Side-chain changes in a minibinder for the ribonuclease P protein component

The target was the ribonuclease P protein component from a Gammaproteobacteria bacterium.

Target sequence: MPLQEKFLIPSSQGFDPVYRKPDLRFNSGNFRILARQNEVDLPRLGVSIKKRDYKLAVERNRLKRRIKNSFRVNLNRLPGYDFVVMVNAGERLTNKNKLDALWEGCRKKIL

Starting binder sequence: HSPADEEAVKIARRKVRAARFLIRKNAASGDPKEVVKAAEILEKLLPKVGDYKEAKEAYDELESLGGGNPDVRKVLKKIQKVLDKIKAQ

Computed backbone of the complex, before any changes:
């Protein structure tokens, strides 16, 4: 089941509002999250993966897909924030529990 | 009323909003344990906000959505003490 579009930061908004004034910064391994409480009161995801860090499009799409799926299954514990996930070079994401721990750590820091 | 105190209240209000959202989401279609977790967070935050009307609204919402759960009722009793303390000021 794909993540519904209402749980994505709209492209018309972009990620700049979160970059400029995040309410939270969280780092774990190769993952960085910036998050900002939003007005729509829904958890929403943005994923930023640089071509410089991951040269193959198939690899960037794999990471995005895995992050989106993890976000979807964790929606019931995430508050109404815009979450921008950035992935530093070298992430292989071989353990799916790493993403669940990422969201839990983020949740604990928000709450 | 220092700038640091005002910032702390703003942060507490933001967290109260997040906790109330999780209560609503999980009471409707989610995990009862998430309601209890969010209620416990709410109870710790409401004294920091210090506003009777805001605390009363949060109490009433939690009671309406989760008051049938014994663990939620325990938290409601604690929030009632917070309400009584704010009102006595």

All structures and outcomes here were computed, and none was confirmed by experiment.

The first variant was R14N+L22Y+K37W. On the binder's first helix, R14 formed a salt bridge with target D23 and hydrogen bonds with Q37 and Y81, while L22 lay against target R77, L78 and L111. K37, on the second helix, grazed target R107. Predicted affinity was lower, and the binder could not be placed reliably. Shortening the arginine or enlarging the leucine may have spoiled the fit, but the effects could not be separated.

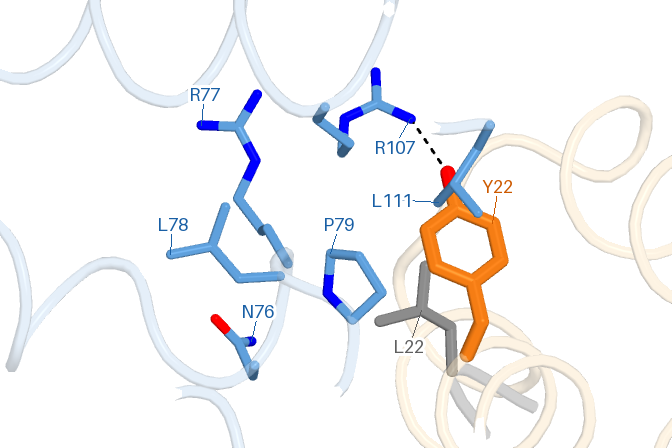
L22Y near target R77, L78 and L111, with the old side chain gray, the new one orange and target residues blue. The close-ups each come from a single predicted structure, whose polar contacts are dashed; only those that persist from model to model count as bonds in the text.

N69D altered a binder loop residue that had no lasting contact with the target. The result was a predicted loss, with no dependable binding arrangement. The contacts did not explain it.

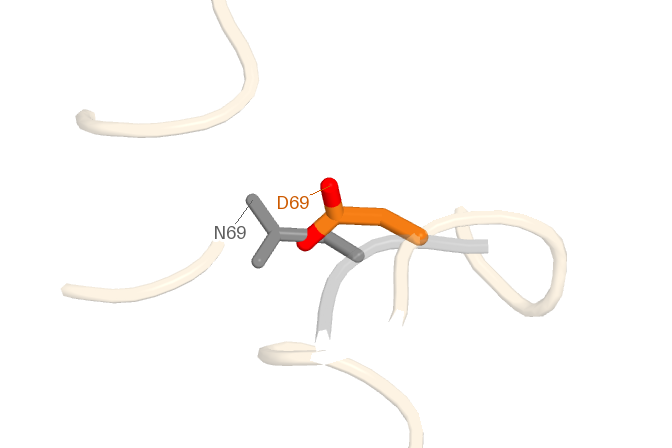
N69D, with no target residue near enough to be drawn.

R17E reversed the charge of a first-helix residue that touched target Q37, hydrogen-bonded to the N38 backbone and paired with D41. The change was expected to reduce affinity. The modelled complex was uncertain, but a glutamate would probably be repelled by target D41.

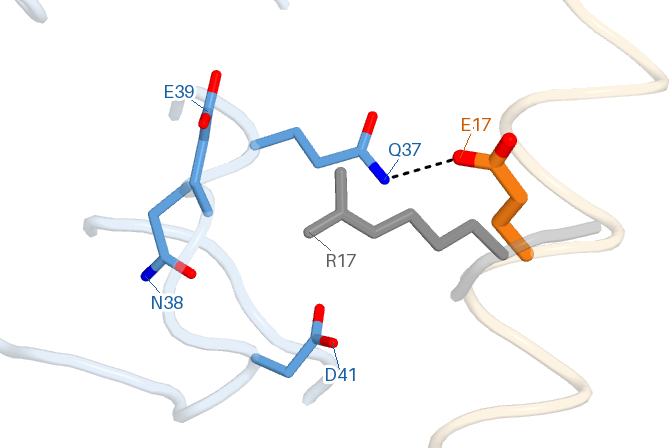
R17E beside target Q37, N38, E39 and D41.

L22A trimmed the leucine resting on target R77, L78 and L111. This was predicted to be damaging, and the starting design remained the baseline. No reliable placement emerged, though alanine was plausibly too small to fill the leucine's space.

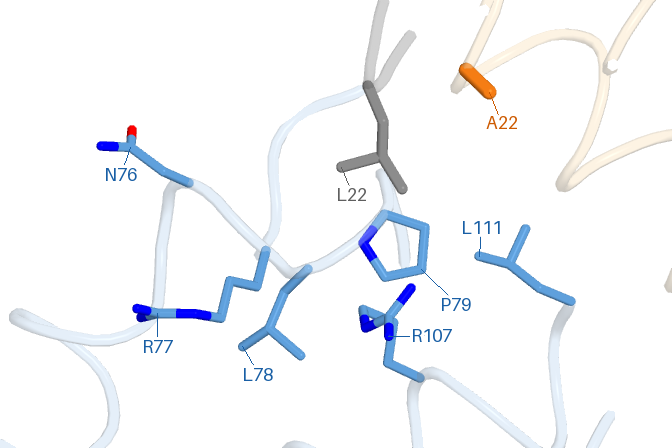
L22A among target R77, L78, P79 and L111.

A38L+I41T+E43H changed the second helix, where I41 sat against target L111 and neither A38 nor E43 made consistent contact. The variant brought a large predicted gain and became the baseline. L38 brushed target R107 and L111, T41 touched L111 lightly, H43 stayed out of contact, and binder L22 now also reached target P79. The binder may have seated itself better, but no single change could be credited.

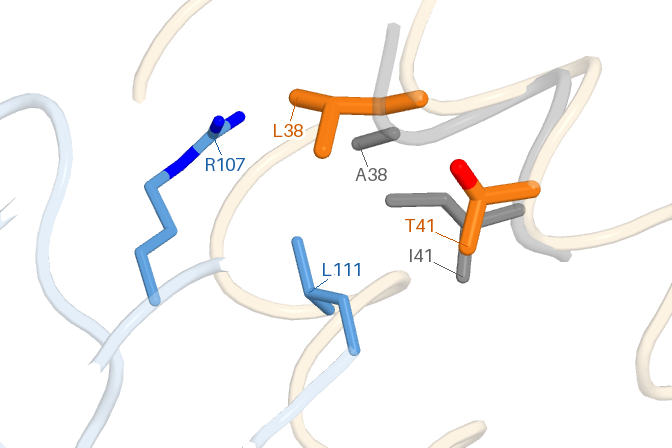
I41T and A38L with target R107 and L111.

K37E reversed the charge of a second-helix lysine that had no stable target contact in this baseline. Predicted affinity was higher, and the change was carried forward. E37 only skimmed target R107, so the likely benefit was electrostatic: a negative charge had replaced a positive one near an arginine.

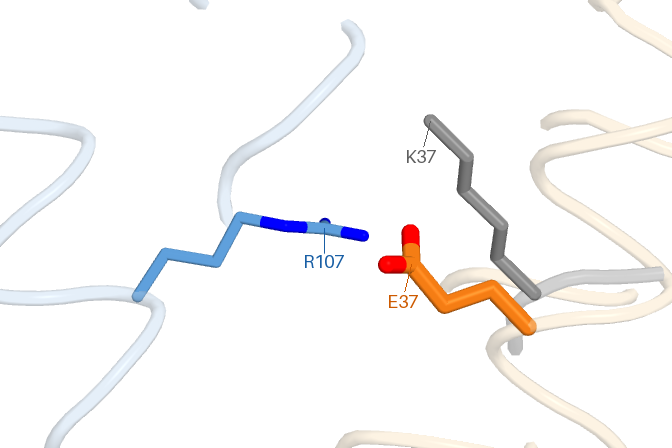
K37E near target R107.

In R24I+E34L+K44E, the first-helix R24 had lightly touched target D41. On the second helix, E34 had formed salt bridges with target R77 and R107, and K44 had no regular partner. A large predicted loss followed. I24 and E44 made no steady contact, and L34 merely leaned on R77. Binder D31 and E37 took over the salt bridges, but the first helix lost packing against target Q37, P79 and Y81. A nonpolar residue between two arginines was a plausible contributor.

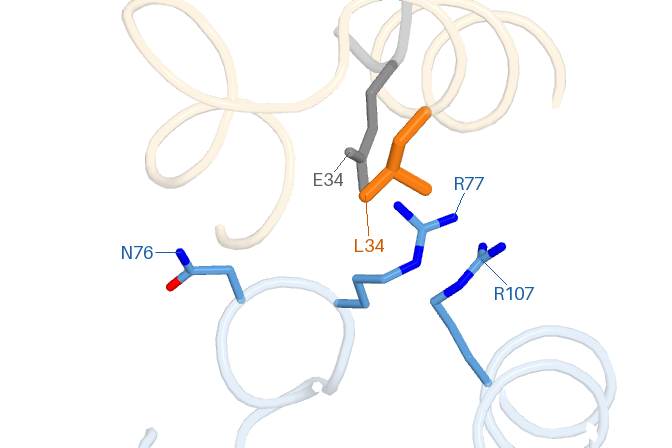
E34L with target N76, R77 and R107.

A18D+L42H+N69D replaced a first-helix alanine lying on target P79, along with second-helix and loop residues that lacked persistent target contacts. Predicted affinity was much lower. D18 still met P79 and added a hydrogen bond to target Y81, but binder R14 lost its hold on target D23 and its backbone hydrogen bond with Q37. The new aspartate may have diverted R14, although N69D had already been unfavorable alone and L42H might have disturbed the fold.

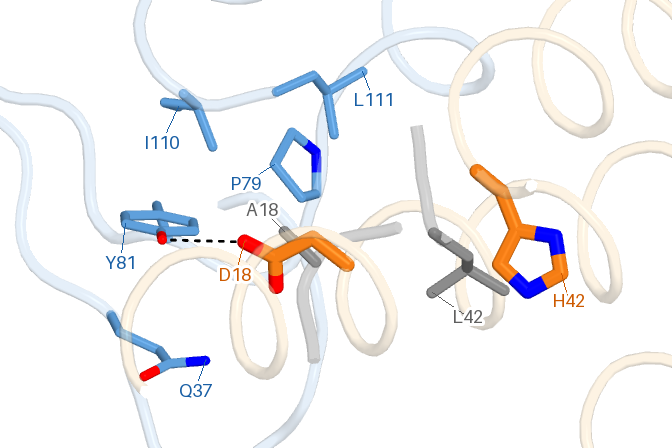
A18D and L42H with target Q37, P79, Y81 and L111.

R24Q+L38F changed two residues with glancing contacts, R24 with target D41 and L38 with target R107 and L111. The pair was predicted to be highly damaging. Q24 lost touch with the target, while F38 pressed against R77, R107 and L111. Binder E37 gained salt bridges to both arginines as E34 lost its own to R107. The bulky ring may have rearranged this charged patch, or R24's charge may have mattered more than its light contact suggested.

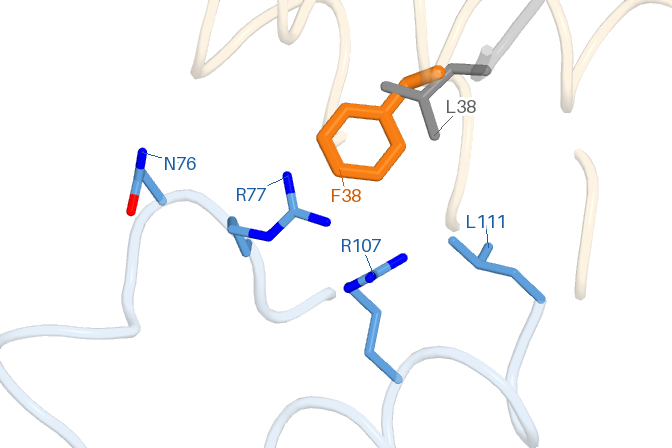
L38F beside target R77, R107 and L111.

A28K+T41I replaced a first-helix alanine with no settled target contact and a threonine that by now rested on target L111. The changes were predicted to be tolerated, with essentially no difference, and were not kept. K28 found no partner and I41 also lay on L111, suggesting that either branched residue could serve at position 41.

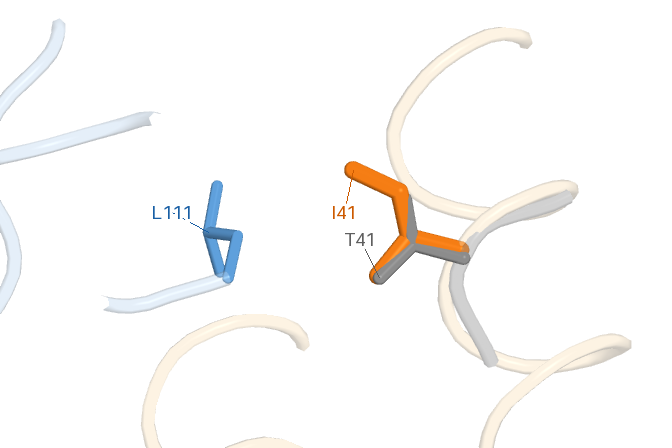
T41I next to target L111.

E34N shortened and neutralized the glutamate that bridged target R77 and R107. It was expected to reduce affinity. N34 kept only a faint contact with R77, probably because it lacked the reach to engage both arginines.

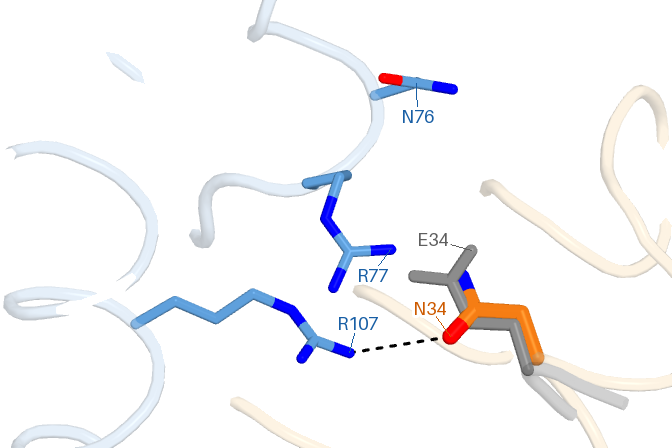
E34N near target N76, R77 and R107.

F21Q+E34Q changed that same glutamate and a first-helix phenylalanine lying across target D41, P43 and P79. This variant was expected to enhance affinity and became the baseline. Q21 hydrogen-bonded to target D41 and the G80 backbone, Q34 hydrogen-bonded to both R77 and R107, and binder K25 gained a bond to the target L78 backbone. Glutamine seemed to suit the polar groups around position 21 and to retain the reach that asparagine lacked at 34, though neither change was tested alone.

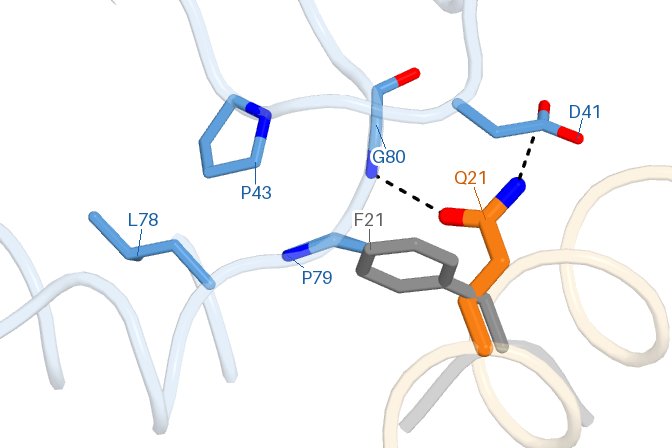
F21Q among target D41, P43, P79 and G80.

R17M+K25L+Q34E altered three polar residues. R17 contacted target Q37 and N38 and formed salt bridges with E39 and D41. K25, on the first helix, lay against target N76 and bonded to the L75 and L78 backbones, and Q34 held target R77 and R107. Predicted affinity was lower. E34 regained its salt bridges, but M17 only grazed Q37, L25 kept just the N76 contact, and binder R14 lost its backbone bond to Q37. The likeliest cost was that methionine and leucine could not replace the polar bonds.

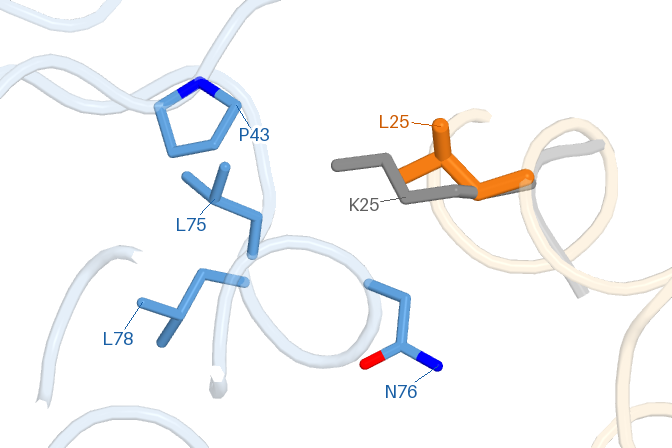
K25L with target P43, L75, N76 and L78.

R14H+L22M replaced the arginine bound to target D23, Q37 and Y81 and the leucine nestled among target R77, L78, P79 and L111. The predicted loss was large. M22 kept the leucine's partners, whereas H14 held only Q37, and binder K15 slipped off target L111. This pointed toward position 14, where histidine is shorter than arginine and mostly uncharged.

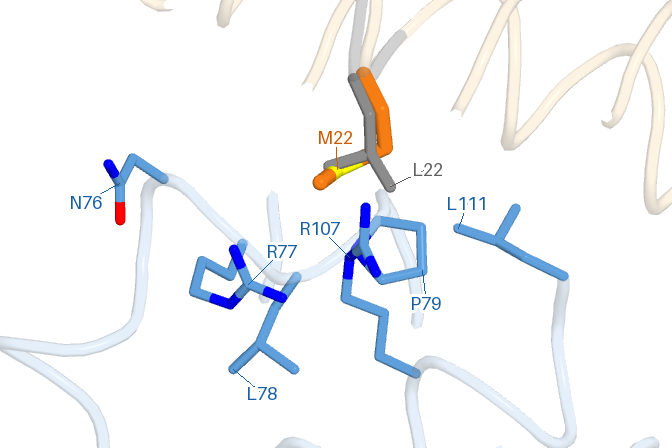
L22M among target R77, L78, P79 and L111.

R14K+K15Y changed the same arginine and its neighbor K15, which rested on target I110 and L111. The variant was expected to reduce affinity sharply, and it gave no trustworthy complex. Lysine keeps the charge but lacks arginine's broad hydrogen-bonding head, so charge alone may not have sufficed. The tyrosine could also have been responsible.

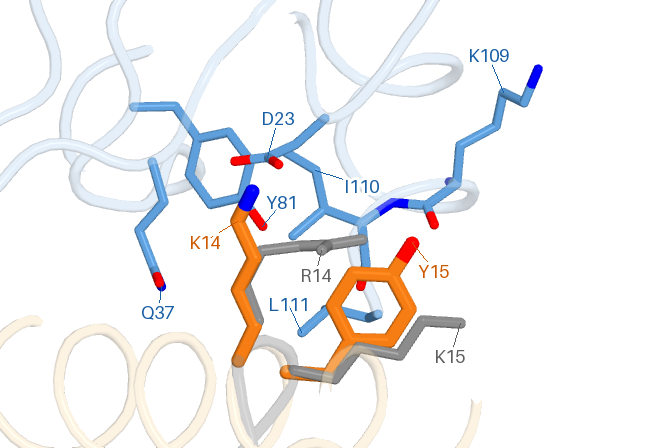
K15Y and R14K, laid onto the earlier design's pose, with target D23, Q37, Y81, I110 and L111.

L22K+K25M changed the leucine that sat on target R77, L78, P79 and L111 and the lysine bonded to the target L75 and L78 backbones. Predicted affinity was far lower, and the binder's position was uncertain. K22 would presumably put a positive charge in a largely nonpolar site beside R77, while methionine's side chain could not donate K25's hydrogen bonds.

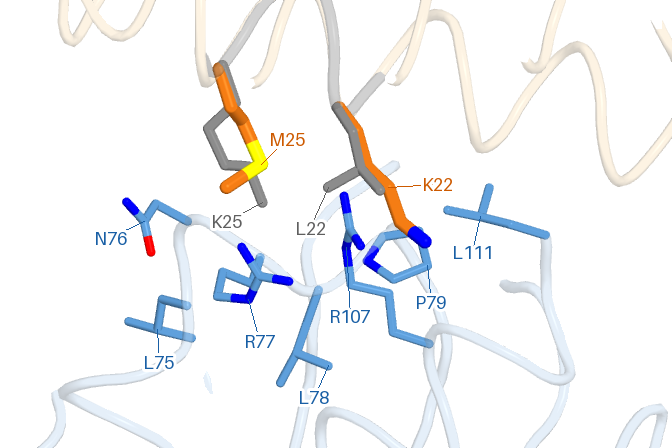
K25M and L22K, laid onto the earlier design's pose, with target L75, N76, R77, L78, P79 and L111.

L22Q put a polar residue of similar size in place of that same leucine. It was predicted to be severely damaging. Q22 still touched target R77 and L111 and bonded to the L78 backbone, but no longer packed against L78 or P79. Binder K15 lost its contact with L111, and binder N26 and Q34 lost hydrogen bonds to target N76 and R77, respectively. A new hydrogen bond apparently could not repay the loss of nonpolar packing.

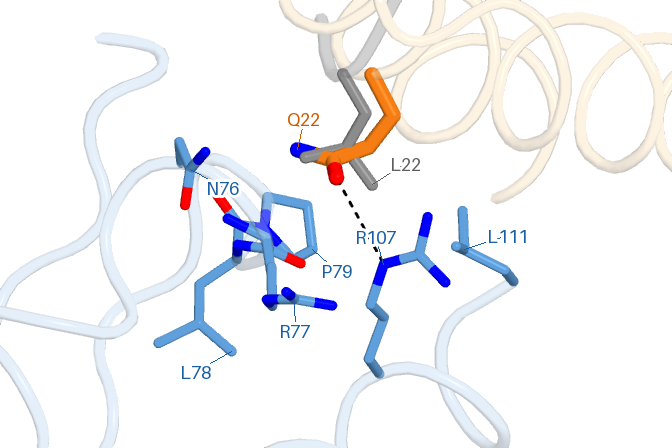
L22Q among target N76, R77, L78, P79 and L111.

The best design overall carried F21Q+E34Q+K37E+A38L+I41T+E43H. It showed a large predicted gain over the start and a confidently modelled interface.

Final binder sequence: HSPADEEAVKIARRKVRAARQLIRKNAASGDPKQVVELAETLHKLLPKVGDYKEAKEAYDELESLGGGNPDVRKVLKKIQKVLDKIKAQ

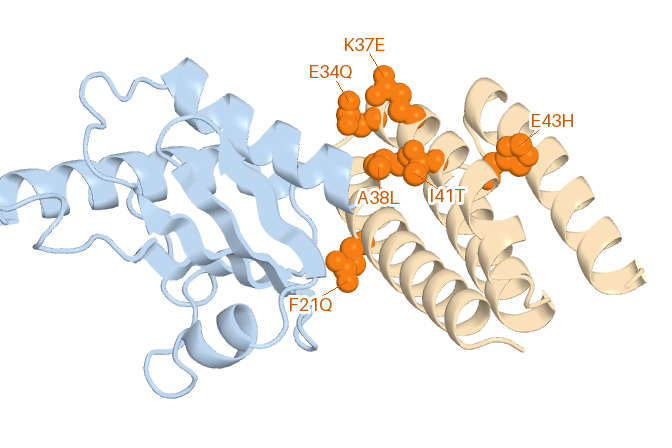
The final complex, with the target pale blue, the binder pale orange and side chains that differ from the start as orange spheres.

The predictions favored an interface carried mainly by the binder's first helix, with arginine at 14 for target D23, Q37 and Y81, arginine at 17 for target E39 and D41, and leucine at 22 for the patch around target L78, P79 and L111. In support, binder K15 lay on target I110 and L111, the small A18 fitted against target P79, and binder Q21, K25 and N26 supplied hydrogen bonds to the target backbone. On the second helix, the predictions favored a long polar residue at 34 and an acid at 37, facing target R77 and R107.

Single changes argued against an acid at 17, a small or polar residue at 22, a shorter side chain at 34 and aspartate at 69. Less certainly, because the changes came in combination, the predictions also disfavored replacing R14, R24 or K25, or introducing an acid at 18 or an aromatic ring at 38.